# Designing a minibinder against a CinA C-terminal domain-containing protein

The target is a CinA C-terminal domain-containing protein from Chloroflexineae, and the sequence shown may be one domain of it.

Target: MIPSDLAERITAIHAAPHRLVLAFAGAGSVGLAWLHAIAGSSRTVLEAIDAYSTRSRLSLTGDLNAPAVSAETAQAMAAWAYRRAQALCDGEWPLLGVGLTAAIITDRERRGADHAFLAISSATGIETGHLTLNRAGQHRLDQEIQISRWLIDEIARACGIPS

Starting minibinder, 63 residues: MDLEDYKDQNLKLVEEVESKDKDGNKKTRKVYYLYDEDGKIILVIEEYRDKDGIILRFKPIPQ

In silico complex, binder last:
Amino acid sequence: MIPSDLAERITAIHAAPHRLVLAFAGAGSVGLAWLHAIAGSSRTVLEAIDAYSTRSRLSLTGDLNAPAVSAETAQAMAAWAYRRAQALCDGEWPLLGVGLTAAIITDRERRGADHAFLAISSATGIETGHLTLNRAGQHRLDQEIQISRWLIDEIARACGIPS
Amino acid sequence: MDLEDYKDQNLKLVEEVESKDKDGNKKTRKVYYLYDEDGKIILVIEEYRDKDGIILRFKPIPQ
């Protein structure tokens, strides 16, 4: 089930005039599920894409000289999502393009950080974030939830909703 | 109150965010868990830092 504090935030997001496209890879699927679990999501979410495979991601970003999990990739995904939102929306609504790429706990141990990069593109510019997680004592789902809560919080902030 | 009040206790950094707004202003948020002797979380502390200073918030313990 969805935590009540999070449900209240998502209700506020759906009440805001903003429309968004979300492109994500590696994490964020729970965040999308939470958005859809609250009534009004059809106003907020124009389109979402899980750009999980390399070919899927490159179809959005083009050939980047950047790692799949990086600030550059998140920004390219957000730029794609913003242009997509412009193409899908018929009105004068405030639009957001949201890009999220992450590396979290796998079934094998991997070197490198557990982290996510987020970018939100709008008519006024681009905002970015880099979240780092401590994997000690955590399962993959814990990290997915942490990243998804962050995703919702940043969307809410971009919609002008107080924290 | 600040994090120095907890320096001799089992305080662990579990999450860190660095962010930049559209004007280039940088901010950080850190989340710490305080553990008792049995490994139970007894406090959650969020530290927010920007150009104006540092603010601490205490959050509900996760279930």

The site combines a target strand, running from Gly125 to Asn134, with a helical surface carrying Gln146, Trp150, Glu154 and Arg157. The binder's first strand pairs with the target strand through backbone hydrogen bonds.

All structures and changes in binding described here are computed, and none is measured. Each design is compared with the parent sequence, the best so far, and its substitutions are carried forward only if it ranks higher.

## Design 1: K20I

Binder Lys20, in the first strand, forms a backbone hydrogen bond with target Thr128. What does isoleucine do here?

Result: The design ranks level with the parent sequence. Ile20 keeps the bond, which needs no particular side chain.

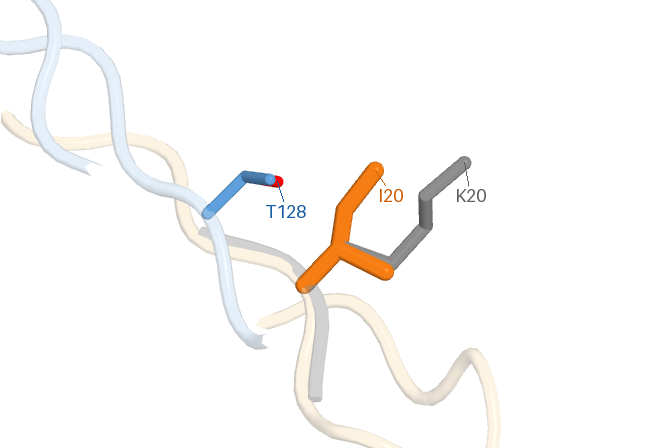
K20I beside target Thr128, with the old side chain gray, the new one orange and target residues blue. Each close-up shows one of several predicted models, with close polar atoms joined by dashes; a bond that most other predictions lack is treated as absent in the text.

## Design 2: E16I

Binder Glu16 pairs its backbone with target Thr132. How does a branched, hydrophobic replacement fare?

Result: The ranking is essentially unchanged. Ile16 makes the same backbone bond and adds no contact.

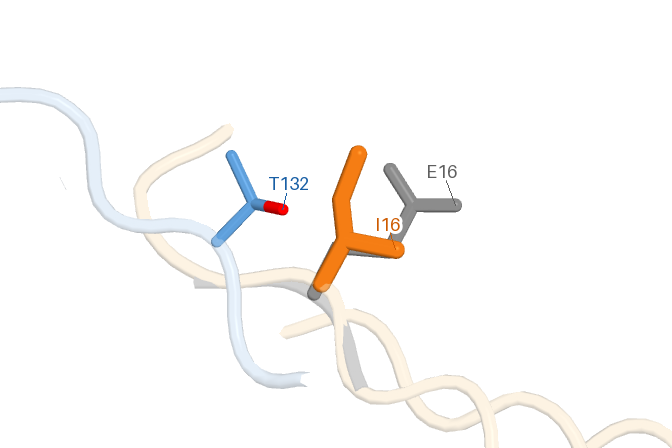
E16I beside target Thr132.

## Design 3: S19I, K20I and K27R

Binder Ser19 grazes target Thr128 and Gly129, Lys20 bonds to the Thr128 backbone, and Lys27, in the second strand, has no stable contact. What follows when all three change?

Result: This design ranks higher and becomes the parent sequence. Ile19 packs against target Glu127, Trp150 and Glu154. Arg27 forms salt bridges with Glu127 and Glu154 and rests against Arg157, despite their like charges. Ile20 keeps its backbone bond. Since K20I alone was neutral, the gain probably comes from the new packing, the charge pairing or both.

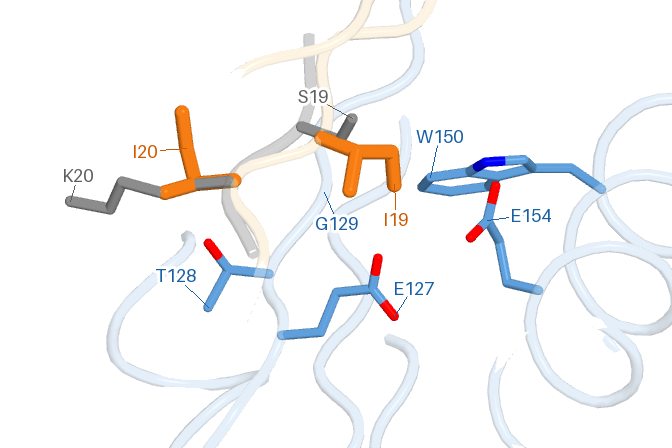
S19I and K20I with target Glu127, Thr128, Gly129, Trp150 and Glu154.

## Design 4: E15M, R27M and R29L

Binder Glu15 lies against target Leu131 and Leu133 and hydrogen-bonds to Gln146. Arg27 holds its salt bridges, and Arg29 brushes target Trp150. What if all three become hydrophobic?

Result: The two sequences rank about equally. Met15 keeps the leucine contacts without the hydrogen bond, while Met27 and Leu29 make no lasting contact. Either the salt bridges contribute little, or another substitution offsets their loss.

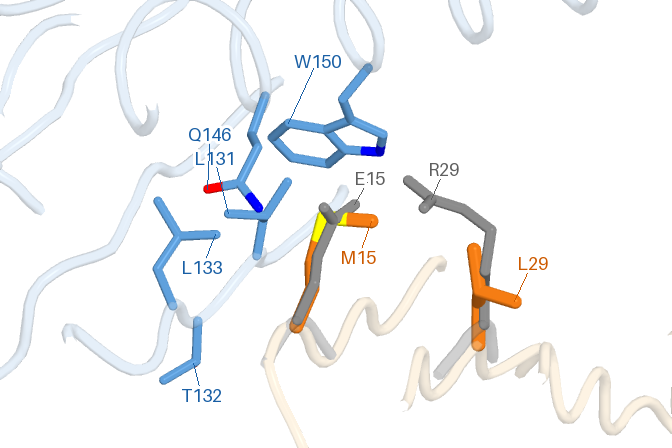
E15M and R29L with target Leu131, Thr132, Leu133, Gln146 and Trp150.

## Design 5: L13F, E15T and V17K

Binder Leu13 hydrogen-bonds through its backbone to target Asn134. Glu15 meets Leu131, Leu133 and Gln146, and Val17 sits against Leu131 and Trp150. How does this trio compare?

Result: It ranks lower. The binder adopts a different pose, with none of the new residues in steady contact. Lysine's charge may suit the hydrophobic patch poorly, though no single substitution can be blamed.

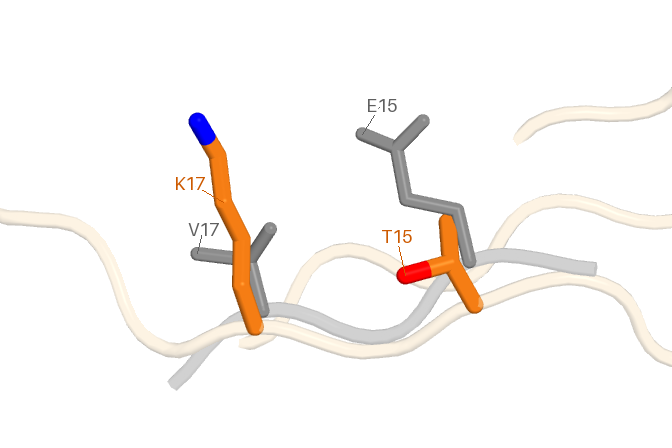
E15T and V17K, with the old binder laid onto the new pose.

## Design 6: V17I

Binder Val17 packs against target Leu131 and Trp150. What difference does one more carbon make?

Result: The design ranks far lower. Ile17 touches the same residues, so the contacts do not explain the drop. The space may fit valine too closely to accept anything larger.

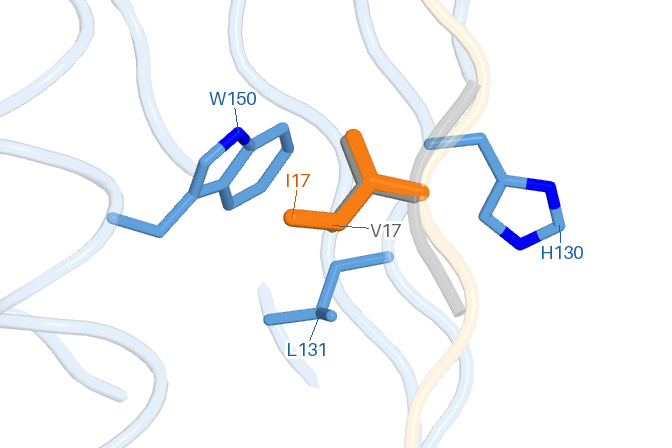
V17I with target His130, Leu131 and Trp150.

## Design 7: E16I

Binder Glu16 still pairs with target Thr132. How does isoleucine fare now that the parent sequence carries Ile19, Ile20 and Arg27?

Result: Again the ranking holds steady. The backbone bond persists, and the side chain gains no partner.

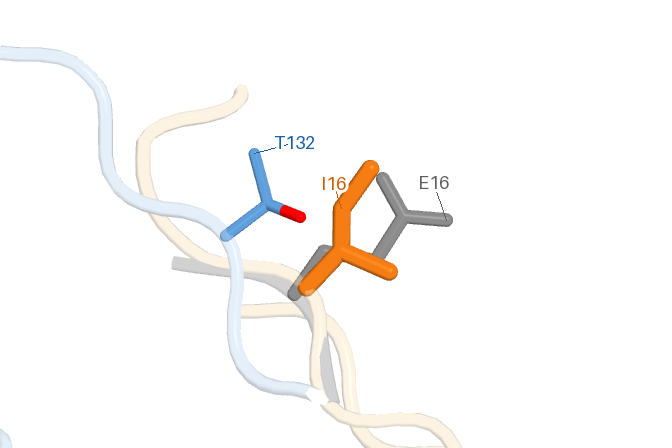
E16I next to target Thr132.

## Design 8: Y35V

Binder Tyr35, in the second strand, has no consistent contact with the target. What happens when valine replaces its ring?

Result: The variant ranks lower, and its pose shifts. Val35 makes no steady contact either, so the effect is probably indirect, perhaps through the binder's own packing.

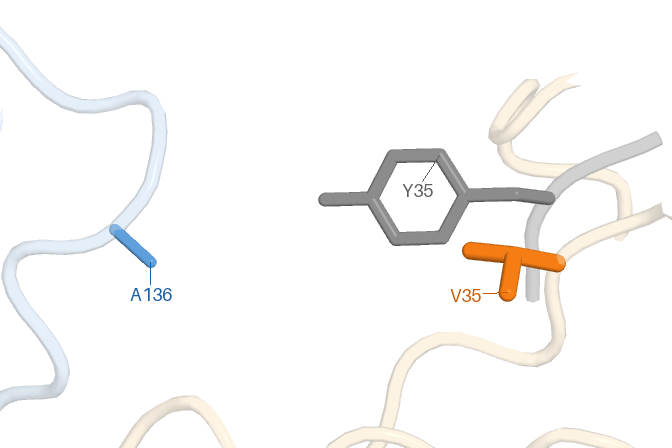
Y35V with target Ala136.

## Design 9: V17I, E18M and D21G

Binder Val17 contacts target Leu131 and Trp150, Glu18 pairs with the His130 backbone, and Asp21 lightly touches Ile126 and Glu127. Where does this combination land?

Result: It ranks far below the parent sequence. Those contacts all remain, and binder Lys22 gains a hydrogen bond to target Thr124. V17I alone caused a large drop and could account for this one, leaving the other substitutions' effects unknown.

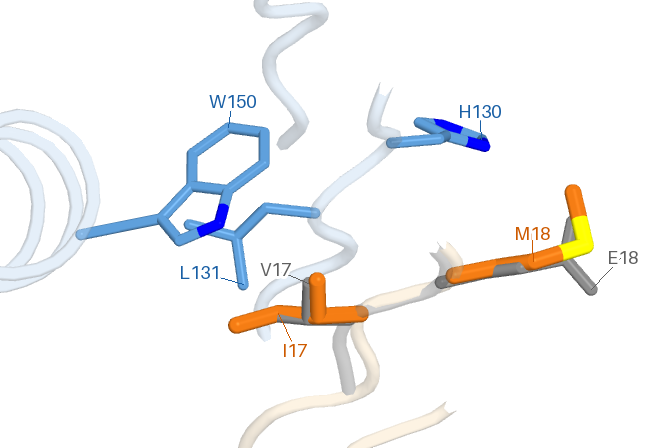
V17I and E18M with target His130, Leu131 and Trp150.

## Design 10: L13N

Binder Leu13 reaches target Asn134 through a backbone hydrogen bond. How does a small polar side chain compare?

Result: The design ranks much lower, and no reliable pose emerges. The backbone contact alone does not explain this. Leucine may help hold the strand in shape, as asparagine is generally a poorer strand former.

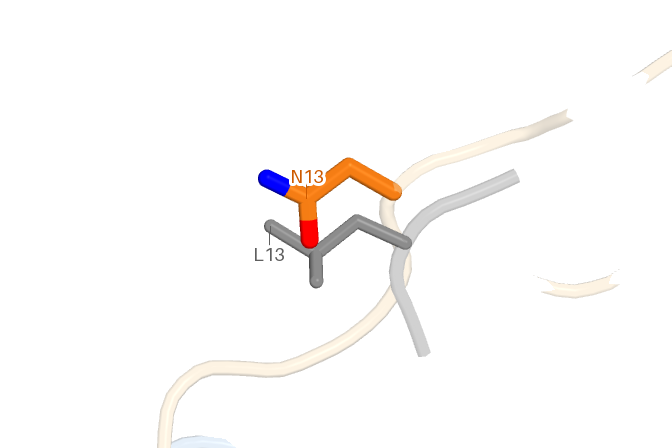
L13N, with the variant laid onto the earlier design's pose.

## Design 11: D21K

Binder Asp21 only skims target Ile126 and Glu127. What does reversing its charge do?

Result: This variant ranks far lower, with no dependable placement on the target. Aspartate may support the adjoining binder loop, or its negative charge may suit nearby target Arg157.

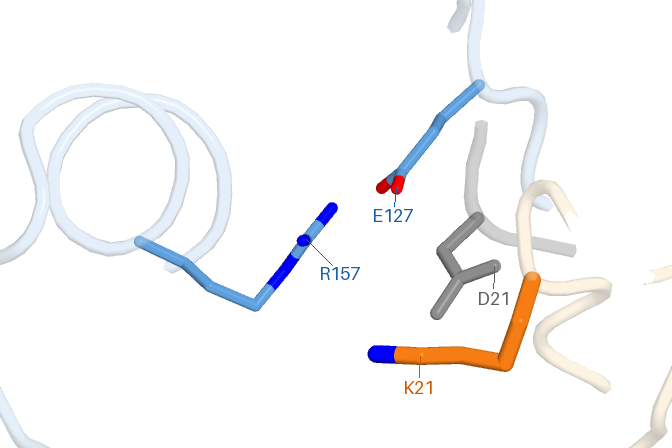
D21K with target Glu127 and Arg157.

## Design 12: E16N, R27D and R29A

Binder Glu16 bonds to the target Thr132 backbone, Arg27 pairs with Glu127 and Glu154, and Arg29 grazes Trp150. What comes of shortening all three?

Result: The design ranks far lower and finds no convincing pose. Asp27 would bring negative charge toward the target's glutamates, a plausible penalty, but the other substitutions may contribute.

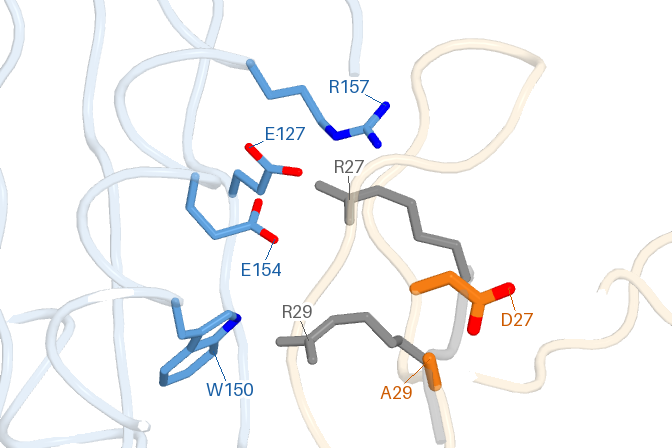
R27D and R29A, laid onto the earlier design's pose, with target Glu127, Trp150, Glu154 and Arg157.

## Design 13: I19V, I20L and R27G

Binder Ile19 rests on target Glu127, Trp150 and Glu154, Ile20 pairs with Thr128, and Arg27 supplies salt bridges. How do valine, leucine and glycine fare in their places?

Result: They rank lower together. The pose changes, and none of these positions stays in steady contact. Reduced packing at 19 and a flexible glycine in the second strand could each play a part.

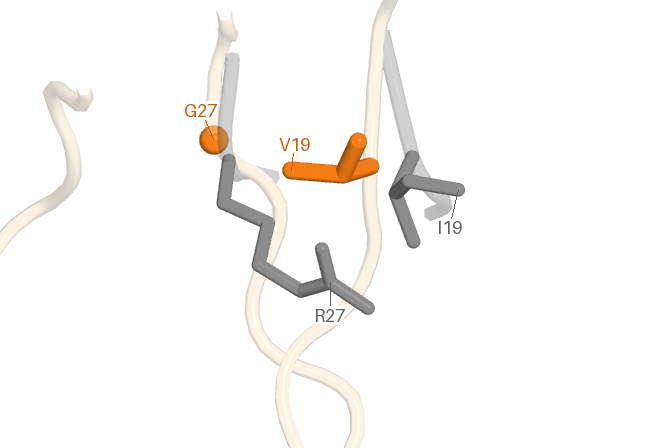
I19V and R27G, with the old binder laid onto the new pose.

## Design 14: E16R

Binder Glu16 meets target Thr132 backbone to backbone. What is the effect of a long, positive side chain?

Result: The design ranks lower, although the bond survives. The contacts offer no explanation. Since isoleucine was tolerated, arginine's charge or length is a likelier cause than the loss of glutamate.

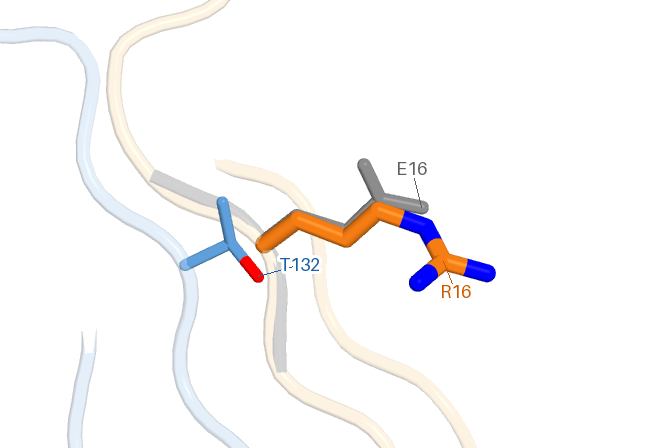
E16R beside target Thr132.

## Design 15: I19V

Binder Ile19 packs against target Glu127, Trp150 and Glu154. What does removing one carbon do?

Result: Valine ranks lower. The binder takes another pose, in which Val19 has no stable contact. Isoleucine's extra reach probably helps seat the strand against the helical surface, suggesting that it contributed to the gain in design 3.

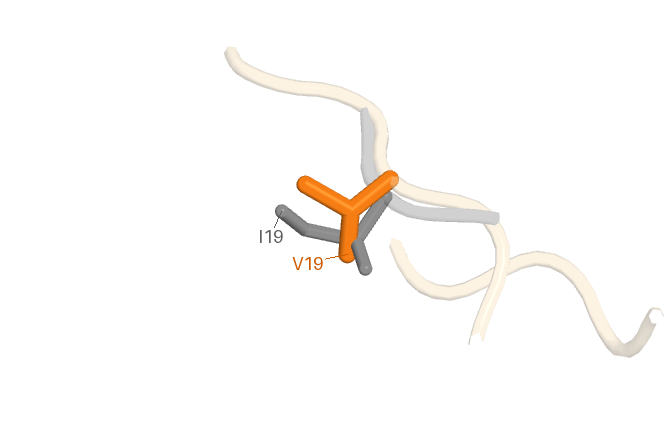
I19V, with the old binder laid onto the new pose.

## Design 16: I19V, I20V and R27P

Binder Ile19 and Arg27 both contact target Glu127 and Glu154, while Ile20 pairs with Thr128. What happens with two valines and a proline?

Result: The ranking is far lower, and the pose is uncertain. I19V is already unfavorable alone, and proline, which lacks a backbone NH, may also disrupt the second strand.

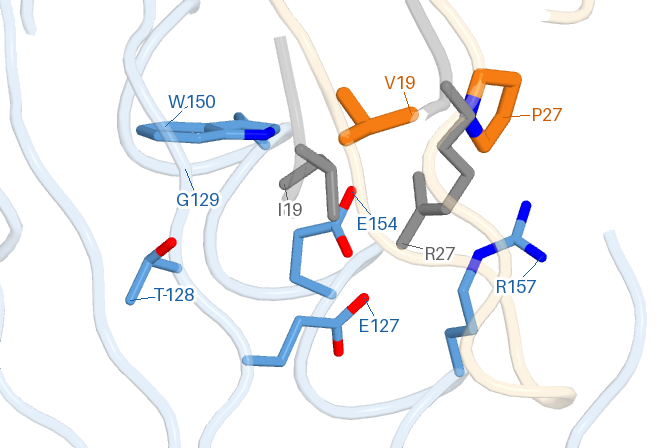
I19V and R27P, laid onto the earlier design's pose, with target Glu127, Thr128, Gly129, Trp150, Glu154 and Arg157.

## Design 17: D21L

Binder Asp21 sits at the fringe of target Ile126 and Glu127. How does a hydrophobic residue of similar size compare?

Result: Leucine ranks far lower. It grazes the same residues plus Arg157. Binder Ile19 loses its packing on target Glu127, while binder Lys22 gains contacts with Thr124 and Glu127, and binder Glu15 packs against Gln146. With glycine, lysine and leucine all appearing in much poorer designs, aspartate itself seems to matter, for reasons its light contacts do not reveal.

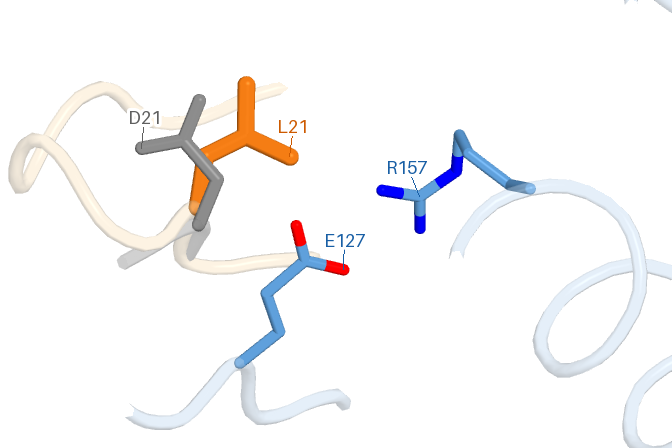
D21L with target Glu127 and Arg157.

## Design 18: E15I

Binder Glu15 lies on target Leu131 and Leu133 and hydrogen-bonds to Gln146. What does isoleucine make of this spot?

Result: The design ranks higher, and Ile15 joins the parent sequence. It packs against all three residues, giving up the hydrogen bond. A hydrophobic, strand-favoring side chain probably suits the leucines better than a charged one. Methionine brought no net gain in design 4, but other substitutions accompanied it.

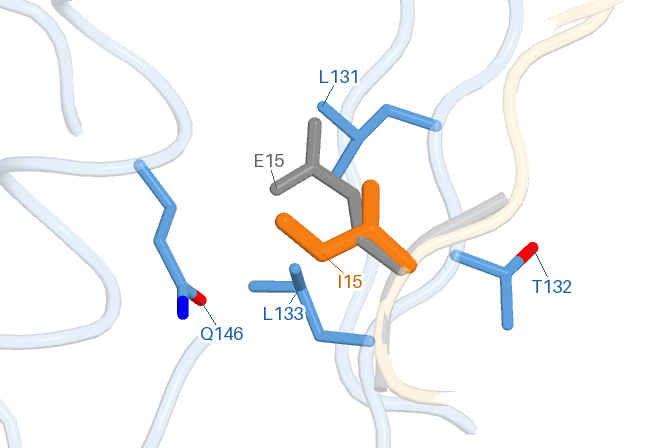
E15I with target Leu131, Thr132, Leu133 and Gln146.

## Design 19: V14M

Binder Val14 forms a backbone hydrogen bond with target Asn134. How does a longer, flexible side chain fare?

Result: Methionine ranks higher and is kept. Met14 preserves the bond and also packs against target Asn134 and Gln138. Its length probably lets it cover surface that valine cannot reach.

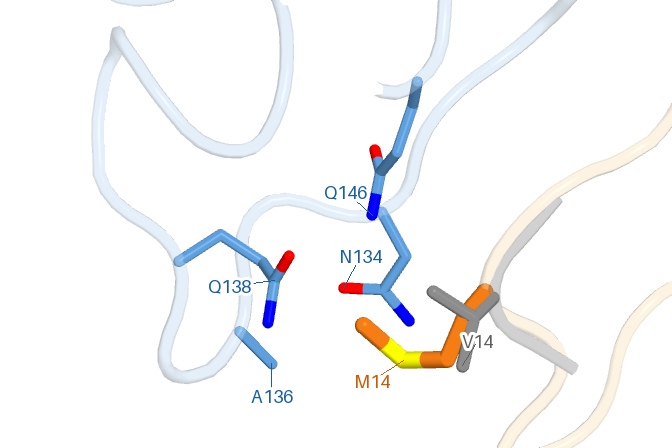
V14M with target Asn134, Ala136, Gln138 and Gln146.

## The best design

Design 19 is the best overall, carrying V14M, E15I, S19I, K20I and K27R. It ranks far higher than the starting minibinder, and its interface is predicted with confidence.

Final sequence: MDLEDYKDQNLKLMIEVEIIDKDGNKRTRKVYYLYDEDGKIILVIEEYRDKDGIILRFKPIPQ

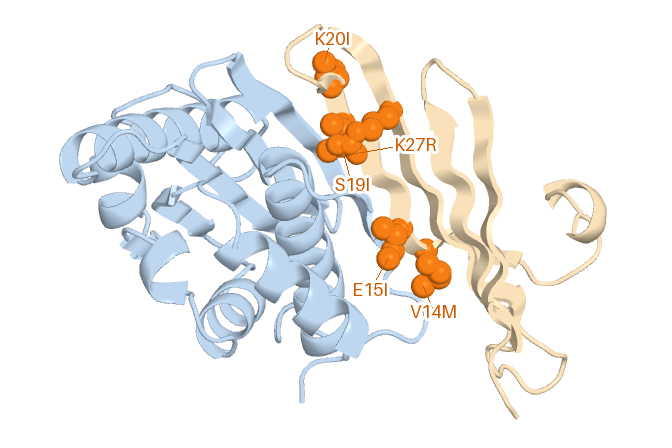
The final complex, with the target pale blue, the binder pale orange and side chains that differ from the start as orange spheres.

## What this target wants from a binder

The predictions favor a paired strand, with binder positions 14, 16, 18 and 20 making backbone bonds to target Asn134, Thr132, His130 and Thr128. Along it, they favor hydrophobic side chains of particular sizes: methionine at 14 reaching Gln138, isoleucine at 15 over Leu131 and Leu133, valine at 17 against Leu131 and Trp150, and isoleucine at 19 against Glu127, Trp150 and Glu154.

Binder Arg27 complements the target's glutamates, though its separate contribution is unresolved. Position 16 accepts glutamate or isoleucine, and position 20 lysine or isoleucine.

The predictions disfavor enlarging binder Val17, shortening Ile19 and placing arginine at 16. Aspartate, glycine and proline at 27 appear only in lower-ranking combinations. Finally, they favor keeping binder Leu13, Asp21 and Tyr35, whose side chains seem to matter despite making little or no contact with the target.